# Exploring a nanobody against PqqA binding protein

The target is PqqA binding protein: MAGPRHISVSEASRPVLPRHAKLKYDETREVWVILAPERVLAPDEIAVEVLQLCNGERSVGDVSDQLAAKYAAPREAILTDVIAMLQDLADKGFLTEAREKTS

The starting binder, a nanobody (both chains numbered sequentially): EVQLVESGGGVVQPGRSLRLSCAASGFLISLYTMHWVRQAPGKGLEWIGNINARGNTDYNPSLKSLVTISRDDSTNTLYLQMNSLRAEDTAIYYCARRKLGFNSRDFDYWGKGTLVTVSS

Folding the sequences together gives this model.
């Protein structure tokens, strides 16, 4: 069955939400949520933007470059925080590495 | 380097108001959920409230009528307005940044704190 392999998030990673997790806009509360079996997660505004950019094709570095440019924010700070966030999400089982598509 | 520096503390008479500031550097405060927390002498940490990236605030129900959190994005500064101060509001006041991600009180950066003493 599932191997207990931790995904380790780095600047080169190309993460994506796994099939059992969905980023969805909650119209009633006017916020984004992550819907997963038996739980709902409430991401920060910036966390939503990070996850929207995590399409399996962008590296974490690419995501961080885009956010830093968009907000005129320090890239290093964005990158450090994005890695930490994505690692936390991966540890909870709500992130996977797209590079590992079966060829 | 991420830093948070509180200021505006001091001695104030009961019934007065006080505004604390938290100057942030190394990141844009408008992108994160920022919190105010206090610690009275000999007591544990008490959460005051937060402001998220959208500008929505949430407060400790016991303090909600007495405090207001705001921020000024142009100066990258977080504020805590406190009204009708009482002796029990004597504490060290900290600003803290919530770790990017999800609704939790997992804080990754703290300020050094600013002391407020409410005394006659």
């Amino acid at each position: 069955m599932a191997g207990p392999r931790h995904i380790s998030v780095s600047e080169a990673s190309r993460p994506v939400l796994p099939r059992h997790a969905k980023l969805k806009y909650d119209e009633t509360r006017e916020v984004w949520v992550i819907l997963a079996p038996e739980r709902v997660l409430a991401p920060d505004e910036i966390a939503v933007e990070v996850l929207q950019l995590c399409n399996g094709e962008r590296s974490v570095g690419d995501v961080s470059d885009q956010l830093a440019a968009k907000y005129a924010a320090p890239r290093e700070a964005i990158l450090t925080d994005v890695i930490a966030m994505l690692q936390d999400l991966a540890d909870k089982g709500f992130l996977t590495e797209a590079r590992e598509k079966t060829s | 380097e991420v830093q948070l520096v509180e200021s505006g503390g001091g001695v104030v008479q009961p019934g007065r108001s006080l505004r604390l500031s938290c100057a942030a550097s190394g990141f844009l405060i408008s992108l994160y959920t920022m919190h105010w927390v206090r610690q009275a002498p000999g007591k544990g940490l008490e959460w005051i409230g937060n402001i998220n990236a959208r500008g929505n605030t949430d407060y400790n129900p016991s303090l909600k009528s007495l405090v207001t959190i705001s921020r000024d994005d142009s100066t990258n500064t977080l504020y805590l307005q406190m009204n009708s101060l009482r002796a029990e509001d004597t504490a060290i006041y900290y600003c803290a940044r919530r770790k990017l991600g999800f609704n939790s009180r997992d804080f990754d950066y703290w300020g050094k704190g600013t002391l407020v003493t409410v005394s006659s």

All structures and binding outcomes here are computed predictions, and none has been measured.

## Variant 1

Problem: In the binder's CDR3 loop, Lys99 grazes target Asp44, Phe102 rests against target Ile34, Leu41, Ala42, Pro43 and Leu89, and Asp108 lies near the like-charged target Asp81. Is Lys99→Tyr/Phe102→Tyr/Asp108→Ala likely to harm binding?

Solution: Yes, harm is predicted, so the start remains the running best. Tyr102 hydrogen-bonds to target Asp88 but leaves Ile34 and Ala42, and binder Arg98 loses its salt bridge to target Asp44. These losses may outweigh any relief of charge repulsion.

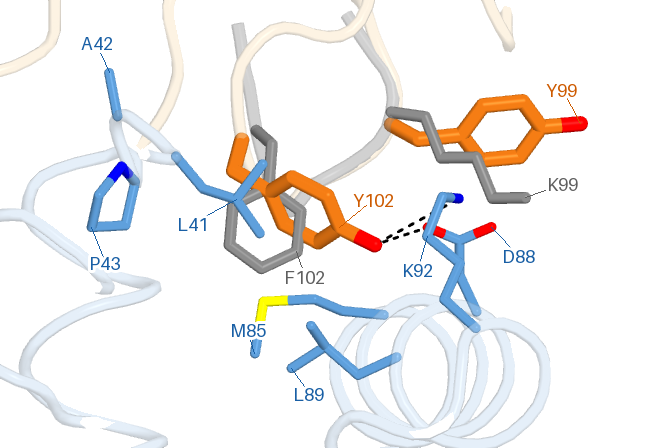
Phe102→Tyr/Lys99→Tyr near target Pro43, Asp88 and Leu89, with old side chains gray, new ones orange and target residues blue. Only one of the repeated predictions is pictured each time, with dashes for its possible hydrogen bonds; some don't hold up in repeat predictions, and the text doesn't count them.

## Variant 2

Problem: Binder Arg54, in CDR2, forms a salt bridge with target Glu45. In CDR3, Leu100 nestles among target Ile46, Ala47, Asp81, Val82 and Met85, while Gly101 hydrogen-bonds backbone to backbone with target Asp44. Does Arg54→His/Leu100→Ile/Gly101→Ala favour binding or disfavour it?

Solution: It strongly disfavours predicted binding. No reliable bound arrangement emerges, so lost charge pairing and a crowded CDR3 are only possible explanations.

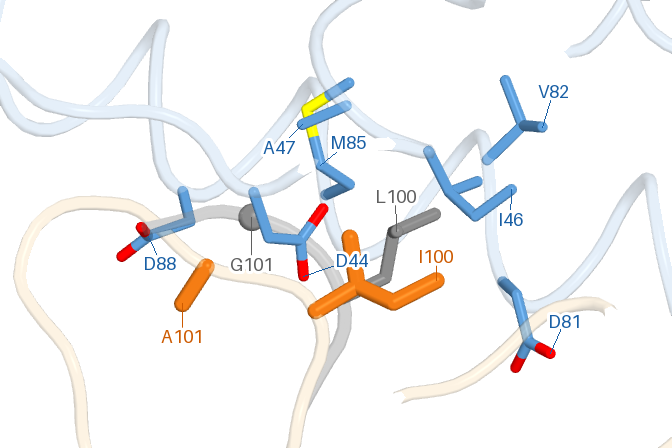
Leu100→Ile/Gly101→Ala near target Asp44, Ile46 and Met85.

## Variant 3

Problem: Binder Tyr32, in CDR1, touches and hydrogen-bonds to target Asp81, while binder Arg54 pairs with target Glu45. Give a verdict on Tyr32→Arg/Arg54→Phe: tighter, looser, or same binding?

Solution: Far looser, by prediction, and the binder cannot be placed with confidence. Arginine near an acid looks attractive, but apparently cannot offset disturbing two existing polar contacts.

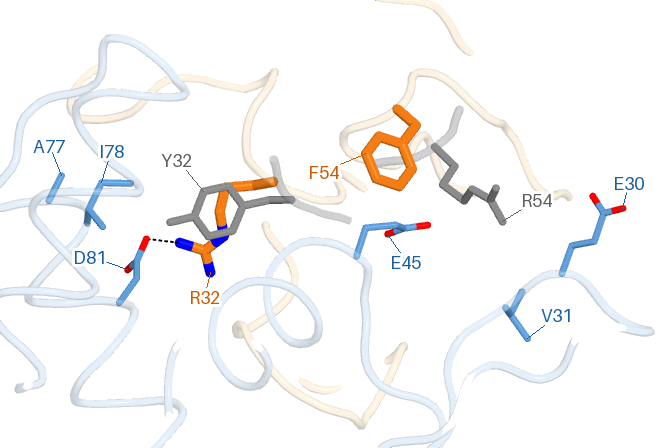
Tyr32→Arg/Arg54→Phe near target Glu45 and Asp81.

## Variant 4

Problem: Binder Lys99 skims target Asp44, and binder Leu100 occupies the largely nonpolar patch around target Ile46 and Met85. Does Lys99→Val/Leu100→Tyr strengthen the binder's hold?

Solution: No, predicted binding gets much weaker, with no dependable model of the complex. Tyrosine's ring and hydroxyl may be too bulky and polar for leucine's place.

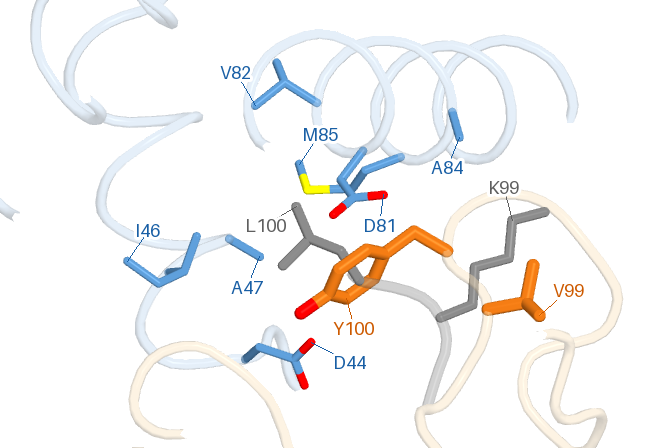
Lys99→Val/Leu100→Tyr, overlaid on the earlier design's pose, near target Asp44, Ile46 and Met85.

## Variant 5

Problem: Binder Ala53, in CDR2, touches target Glu45, and binder Phe102 lies against target Ile34, Leu41, Ala42, Pro43 and Leu89. Is Ala53→Val/Phe102→Leu likely to harm binding?

Solution: No, a benefit is predicted, and this becomes the running best. Val53 still touches target Glu45, while Leu102 meets target Leu41, Pro43, Leu89 and Lys92. Flexible leucine may fit this surface better than a ring, and valine adds nonpolar area, but their contributions are not separated here.

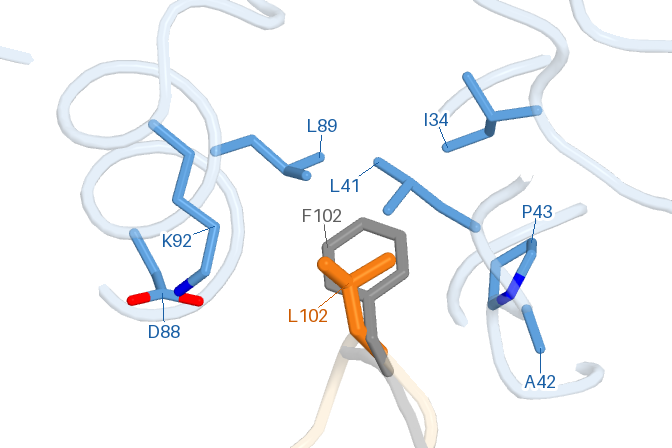
Phe102→Leu near target Leu41, Pro43, Leu89 and Lys92.

## Variant 6

Problem: Binder Leu102 contacts target Leu41, Pro43, Leu89 and Lys92, and binder Asp108 remains near target Asp81. Does Leu102→Phe/Asp108→Asn favour binding or disfavour it?

Solution: It disfavours computed binding. Phe102 gains target Ile34 and Met85 but gives up Leu41 and Lys92, and Asn108 makes no lasting contact. The ring's different fit may cost more than removing the charge saves.

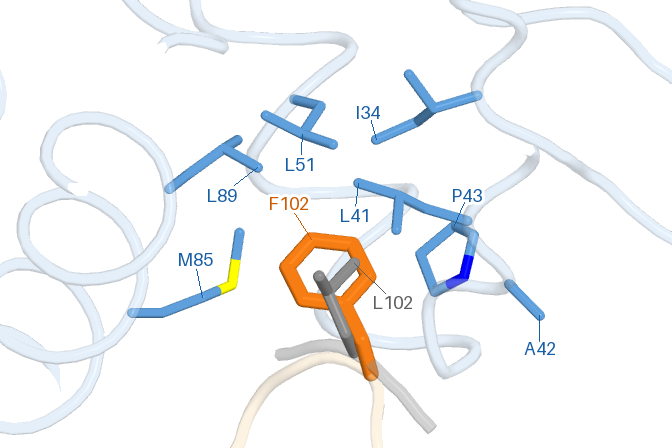
Leu102→Phe near target Ile34, Pro43, Met85 and Leu89.

## Variant 7

Problem: Binder Leu100 sits between target Ile46 and Met85, and binder Gly101 bonds to the backbone of target Asp44. Is binding tighter, looser, or the same with Leu100→Trp/Gly101→Trp?

Solution: It is expected to be much looser. The binder finds no convincing position, plausibly because two large rings keep the backbones from meeting.

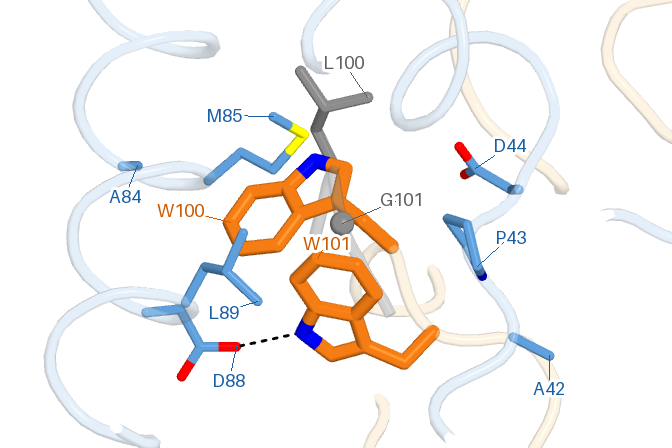
Leu100→Trp/Gly101→Trp near target Asp44, Met85 and Asp88.

## Variant 8

Problem: Binder Leu28, in CDR1, leans on target Tyr71 and Ala73, while binder Leu102 touches target Leu41, Pro43, Leu89 and Lys92. Does Leu28→Thr/Leu102→Trp strengthen the binder's grip?

Solution: No, modelled binding gets weaker. Thr28 only brushes target Ala73 and Pro74. Trp102 reaches target Ile34 and hydrogen-bonds to Asp88, but leaves Leu41 and Lys92. Losing either leucine's packing could be responsible.

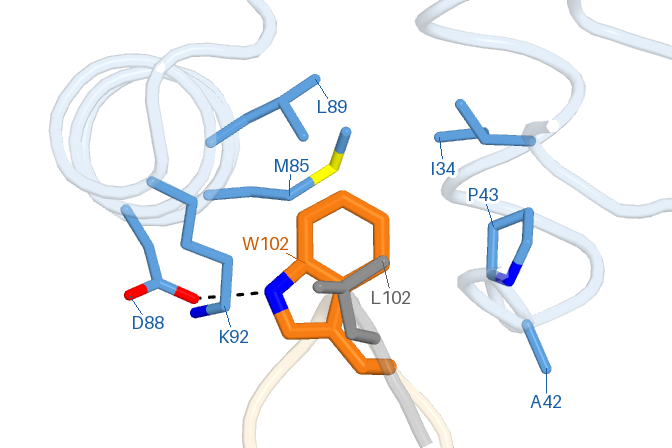
Leu102→Trp near target Ile34, Asp88 and Leu89.

## Variant 9

Problem: Binder Asp58, in CDR2, has no regular partner, whereas binder Leu100 lies against the target helices bearing Ile46 and Met85. Is Asp58→Asn/Leu100→Phe likely to harm binding?

Solution: Yes, severe harm is predicted, and the bound geometry is uncertain. Phenylalanine is the likelier cause: it is nonpolar like leucine, but its flat ring may not fit the same space.

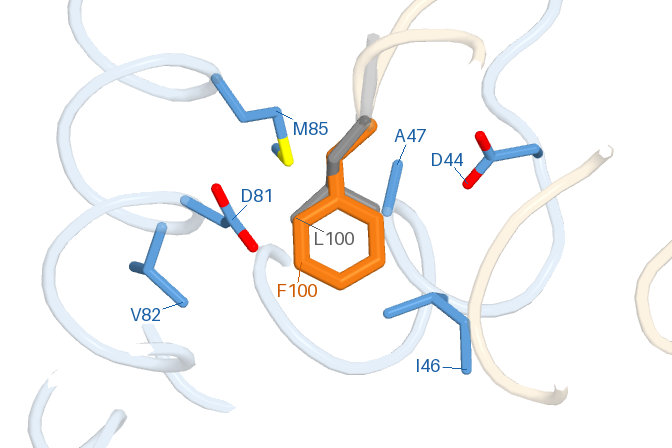
Leu100→Phe near target Ile46, Val82 and Met85.

## Variant 10

Problem: Binder Asp58 makes no consistent contact, and binder Leu102 spans target Leu41, Pro43, Leu89 and Lys92. Does Asp58→Asn/Leu102→Phe favour binding or disfavour it?

Solution: It disfavours predicted binding. Asn58 finds no partner, and Phe102 trades target Leu41 and Lys92 for Ile34, Leu51 and Met85. Together with variant 6, this suggests that leucine suits position 102 better. Since the binder still docks with Asn58, suspicion in variant 9 falls more firmly on Phe100.

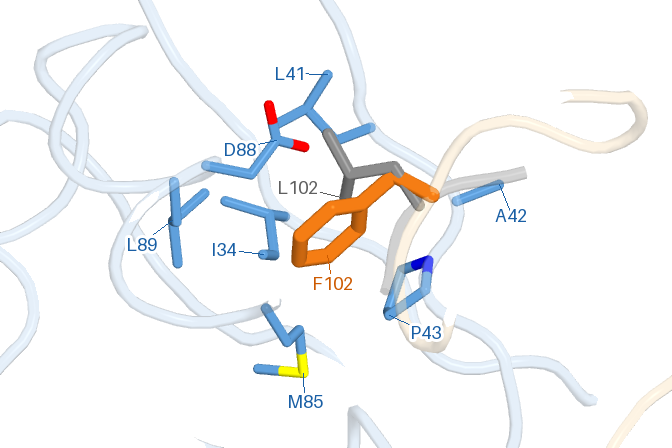
Leu102→Phe near target Ile34, Leu41 and Met85.

## Variant 11

Problem: Binder Tyr32 hydrogen-bonds to target Asp81. In CDR3, Lys99 grazes target Asp44, and Asn103 touches target Ala42 and bonds to its backbone. Give a verdict on Tyr32→His/Lys99→Arg/Asn103→Leu: tighter, looser, or same binding?

Solution: Tighter, by prediction, and all three changes join the running best. Arg99 forms a salt bridge with target Asp88. Leu103 keeps the backbone bond and extends its packing to target Pro43 and Asp44, while His32 only skims target Asp81. Binder Val53 and Arg98 also gain packing against target Ile46 and Asp44, respectively. The added contacts probably help, though no single change can take the credit.

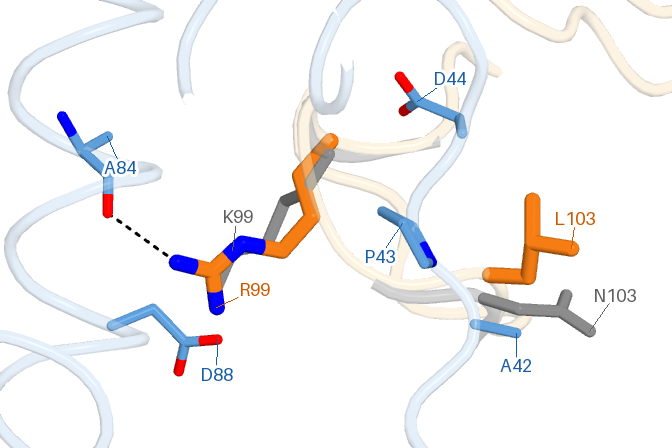
Lys99→Arg/Asn103→Leu near target Ala42, Pro43, Asp44 and Asp88.

## Variant 12

Problem: Binder Leu100 rests among target Ile46, Val82 and Met85, and binder Gly101 bonds to target Asp44. Does Leu100→Phe/Gly101→Met strengthen the binder's hold?

Solution: No, computed binding gets far weaker, without a trustworthy docked structure. Both replacements are nonpolar, so size and shape are the likely obstacles.

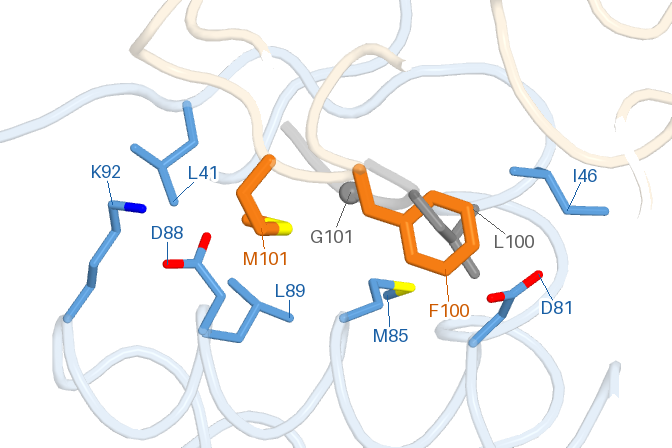
Leu100→Phe/Gly101→Met near target Ile46, Met85 and Leu89.

## Variant 13

Problem: Binder Leu31, in CDR1, contacts target Ile46 and Tyr71. Binder Arg54 and Arg99 pair with target Glu45 and Asp88, respectively. Is Leu31→Tyr/Arg54→Lys/Arg99→His likely to harm binding?

Solution: Yes, a large loss is predicted. The placement is too uncertain for contacts to explain it. Tyrosine may crowd its neighbours, while shorter lysine and mostly neutral histidine may pair less well with the acids.

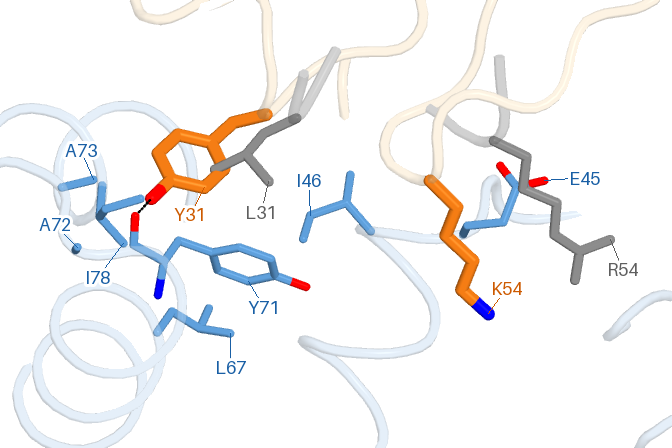
Leu31→Tyr/Arg54→Lys near target Glu45, Ile46 and Tyr71.

## Variant 14

Problem: Binder Ser30, in CDR1, has no stable contact, while Arg98, in CDR3, lies against target Asp44 in a salt bridge. Does Ser30→Lys/Arg98→Asn favour binding or disfavour it?

Solution: It favours predicted binding, and both changes enter the running best. Lys30 merely brushes target Tyr71, and Asn98 gives up the salt bridge without a replacement. The contacts do not explain the gain.

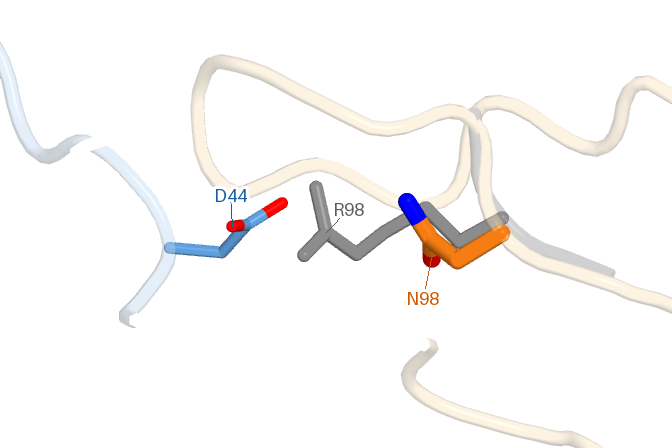
Arg98→Asn near target Asp44.

## Variant 15

Problem: Binder Thr33, in CDR1, lacks a regular partner, and binder Leu103 covers target Ala42, Pro43 and Asp44. Is binding tighter, looser, or the same with Thr33→Ser/Leu103→Asn?

Solution: About the same, as modelled, so the running best stands. Asn103 keeps the backbone bond to target Ala42 and adds a hydrogen bond to the backbone of Pro43. This may balance lost packing, including that of binder Leu28 with target Tyr71 and binder Leu102 with target Leu89.

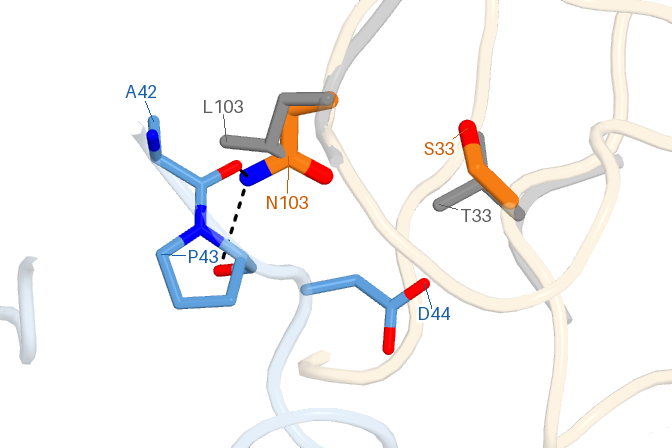
Thr33→Ser/Leu103→Asn with target Ala42, Pro43 and Asp44.

## Variant 16

Problem: Binder Leu100 fills the space by target Ile46 and Met85, and binder Gly101 meets the backbone of target Asp44. Does Leu100→Thr/Gly101→Ser strengthen the binder's grip?

Solution: No, much weaker binding is expected, and no clear binding mode appears. Smaller, polar threonine may sacrifice packing, while even serine may be too large for glycine's place.

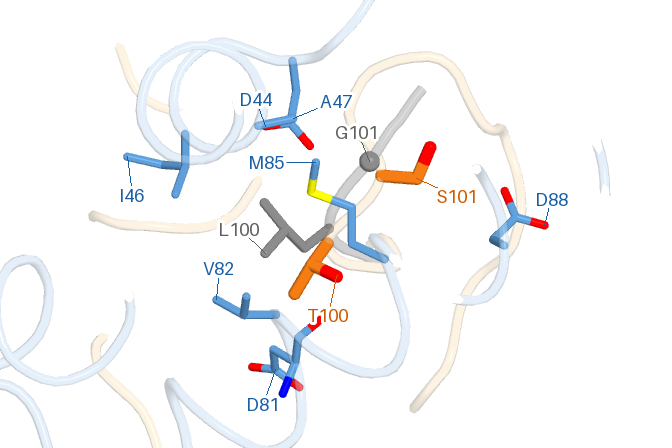
Leu100→Thr/Gly101→Ser, overlaid on the earlier design's pose, near target Asp44, Ile46 and Met85.

## Variant 17

Problem: Binder Leu28 touches target Tyr71 and Ala73. In CDR3, Arg97 forms a salt bridge with target Asp81, and Leu100 contacts the patch containing target Val82. Is Leu28→Thr/Arg97→Tyr/Leu100→Ile likely to harm binding?

Solution: Yes, the predicted harm is large. Thr28 and Tyr97 make no lasting contacts, and Ile100 stays in the patch but misses target Val82. Binder Leu31 leaves target Ile46, and binder His32 loses a hydrogen bond it makes to target Asp81 in the running best. These losses apparently outweigh binder Val53 reaching target Tyr71 and binder Asp108 moving clear of Asp81.

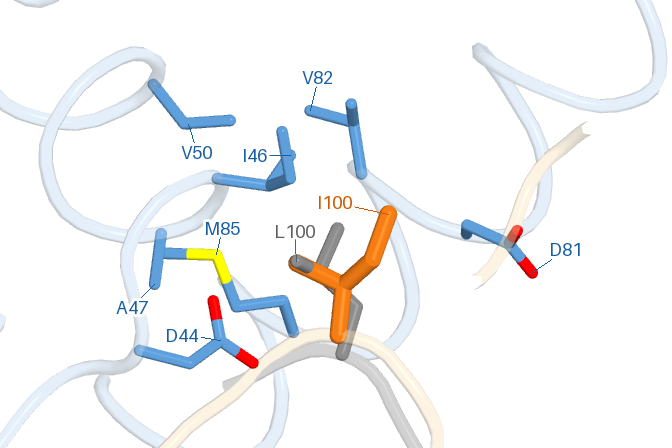
Leu100→Ile near target Ile46, Asp81, Val82 and Met85.

## Variant 18

Problem: Binder Arg54 pairs with target Glu45, and binder Gly101 hydrogen-bonds to target Asp44. Does Arg54→Thr/Gly101→Arg favour binding or disfavour it?

Solution: It heavily disfavours computed binding, leaving no credible docking. Threonine cannot form the salt bridge, and arginine may lack room at position 101 despite the nearby acids.

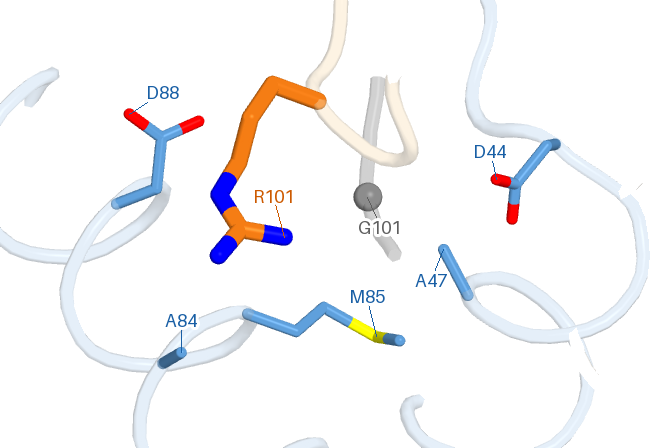
Gly101→Arg near target Asp44, Met85 and Asp88.

## What this target wants

Variant 14 is the overall best, carrying Ser30→Lys/Tyr32→His/Ala53→Val/Arg98→Asn/Lys99→Arg/Phe102→Leu/Asn103→Leu. It is predicted to bind far better than the start, with moderate confidence in the modelled interface.

Its sequence: EVQLVESGGGVVQPGRSLRLSCAASGFLIKLHTMHWVRQAPGKGLEWIGNINVRGNTDYNPSLKSLVTISRDDSTNTLYLQMNSLRAEDTAIYYCARNRLGLLSRDFDYWGKGTLVTVSS

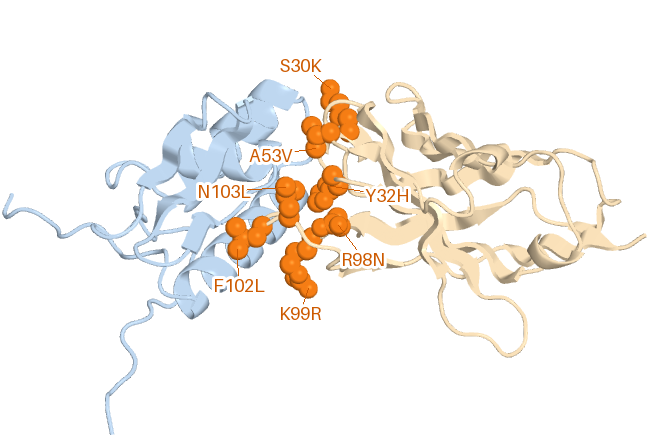
The final complex, with the target pale blue, the binder pale orange and side chains that differ from the start as orange spheres.

The predictions favour a CDR3 that combines close nonpolar packing with backbone hydrogen bonds. Binder Leu100 sits among target Ile46, Ala47, Asp81, Val82 and Met85, while binder Gly101 and Leu103 bond to the backbones of target Asp44 and Ala42. Binder position 102 appears to prefer leucine, against target Leu41, Pro43, Leu89 and Lys92, whereas position 103 seems to accept leucine or asparagine.

Around this core, the favoured design sets binder Leu28, Leu31 and Val53 against the surface formed by target Ile46, Tyr71 and Ala73. It meets target Glu45 with binder Arg54, and target Asp81 with binder Arg97 and His32. Not every salt bridge seems necessary: binder Arg98 is gone, and Arg99's bridge is not among the final contacts.

The predictions argue against aromatic rings at binder position 102, and against replacing Leu100, Gly101 or Arg54. Every variant altering one of those three fares far worse, although always with other changes present. They favour keeping leucine's shape at 100, glycine's small size at 101 and arginine's reach and charge at 54.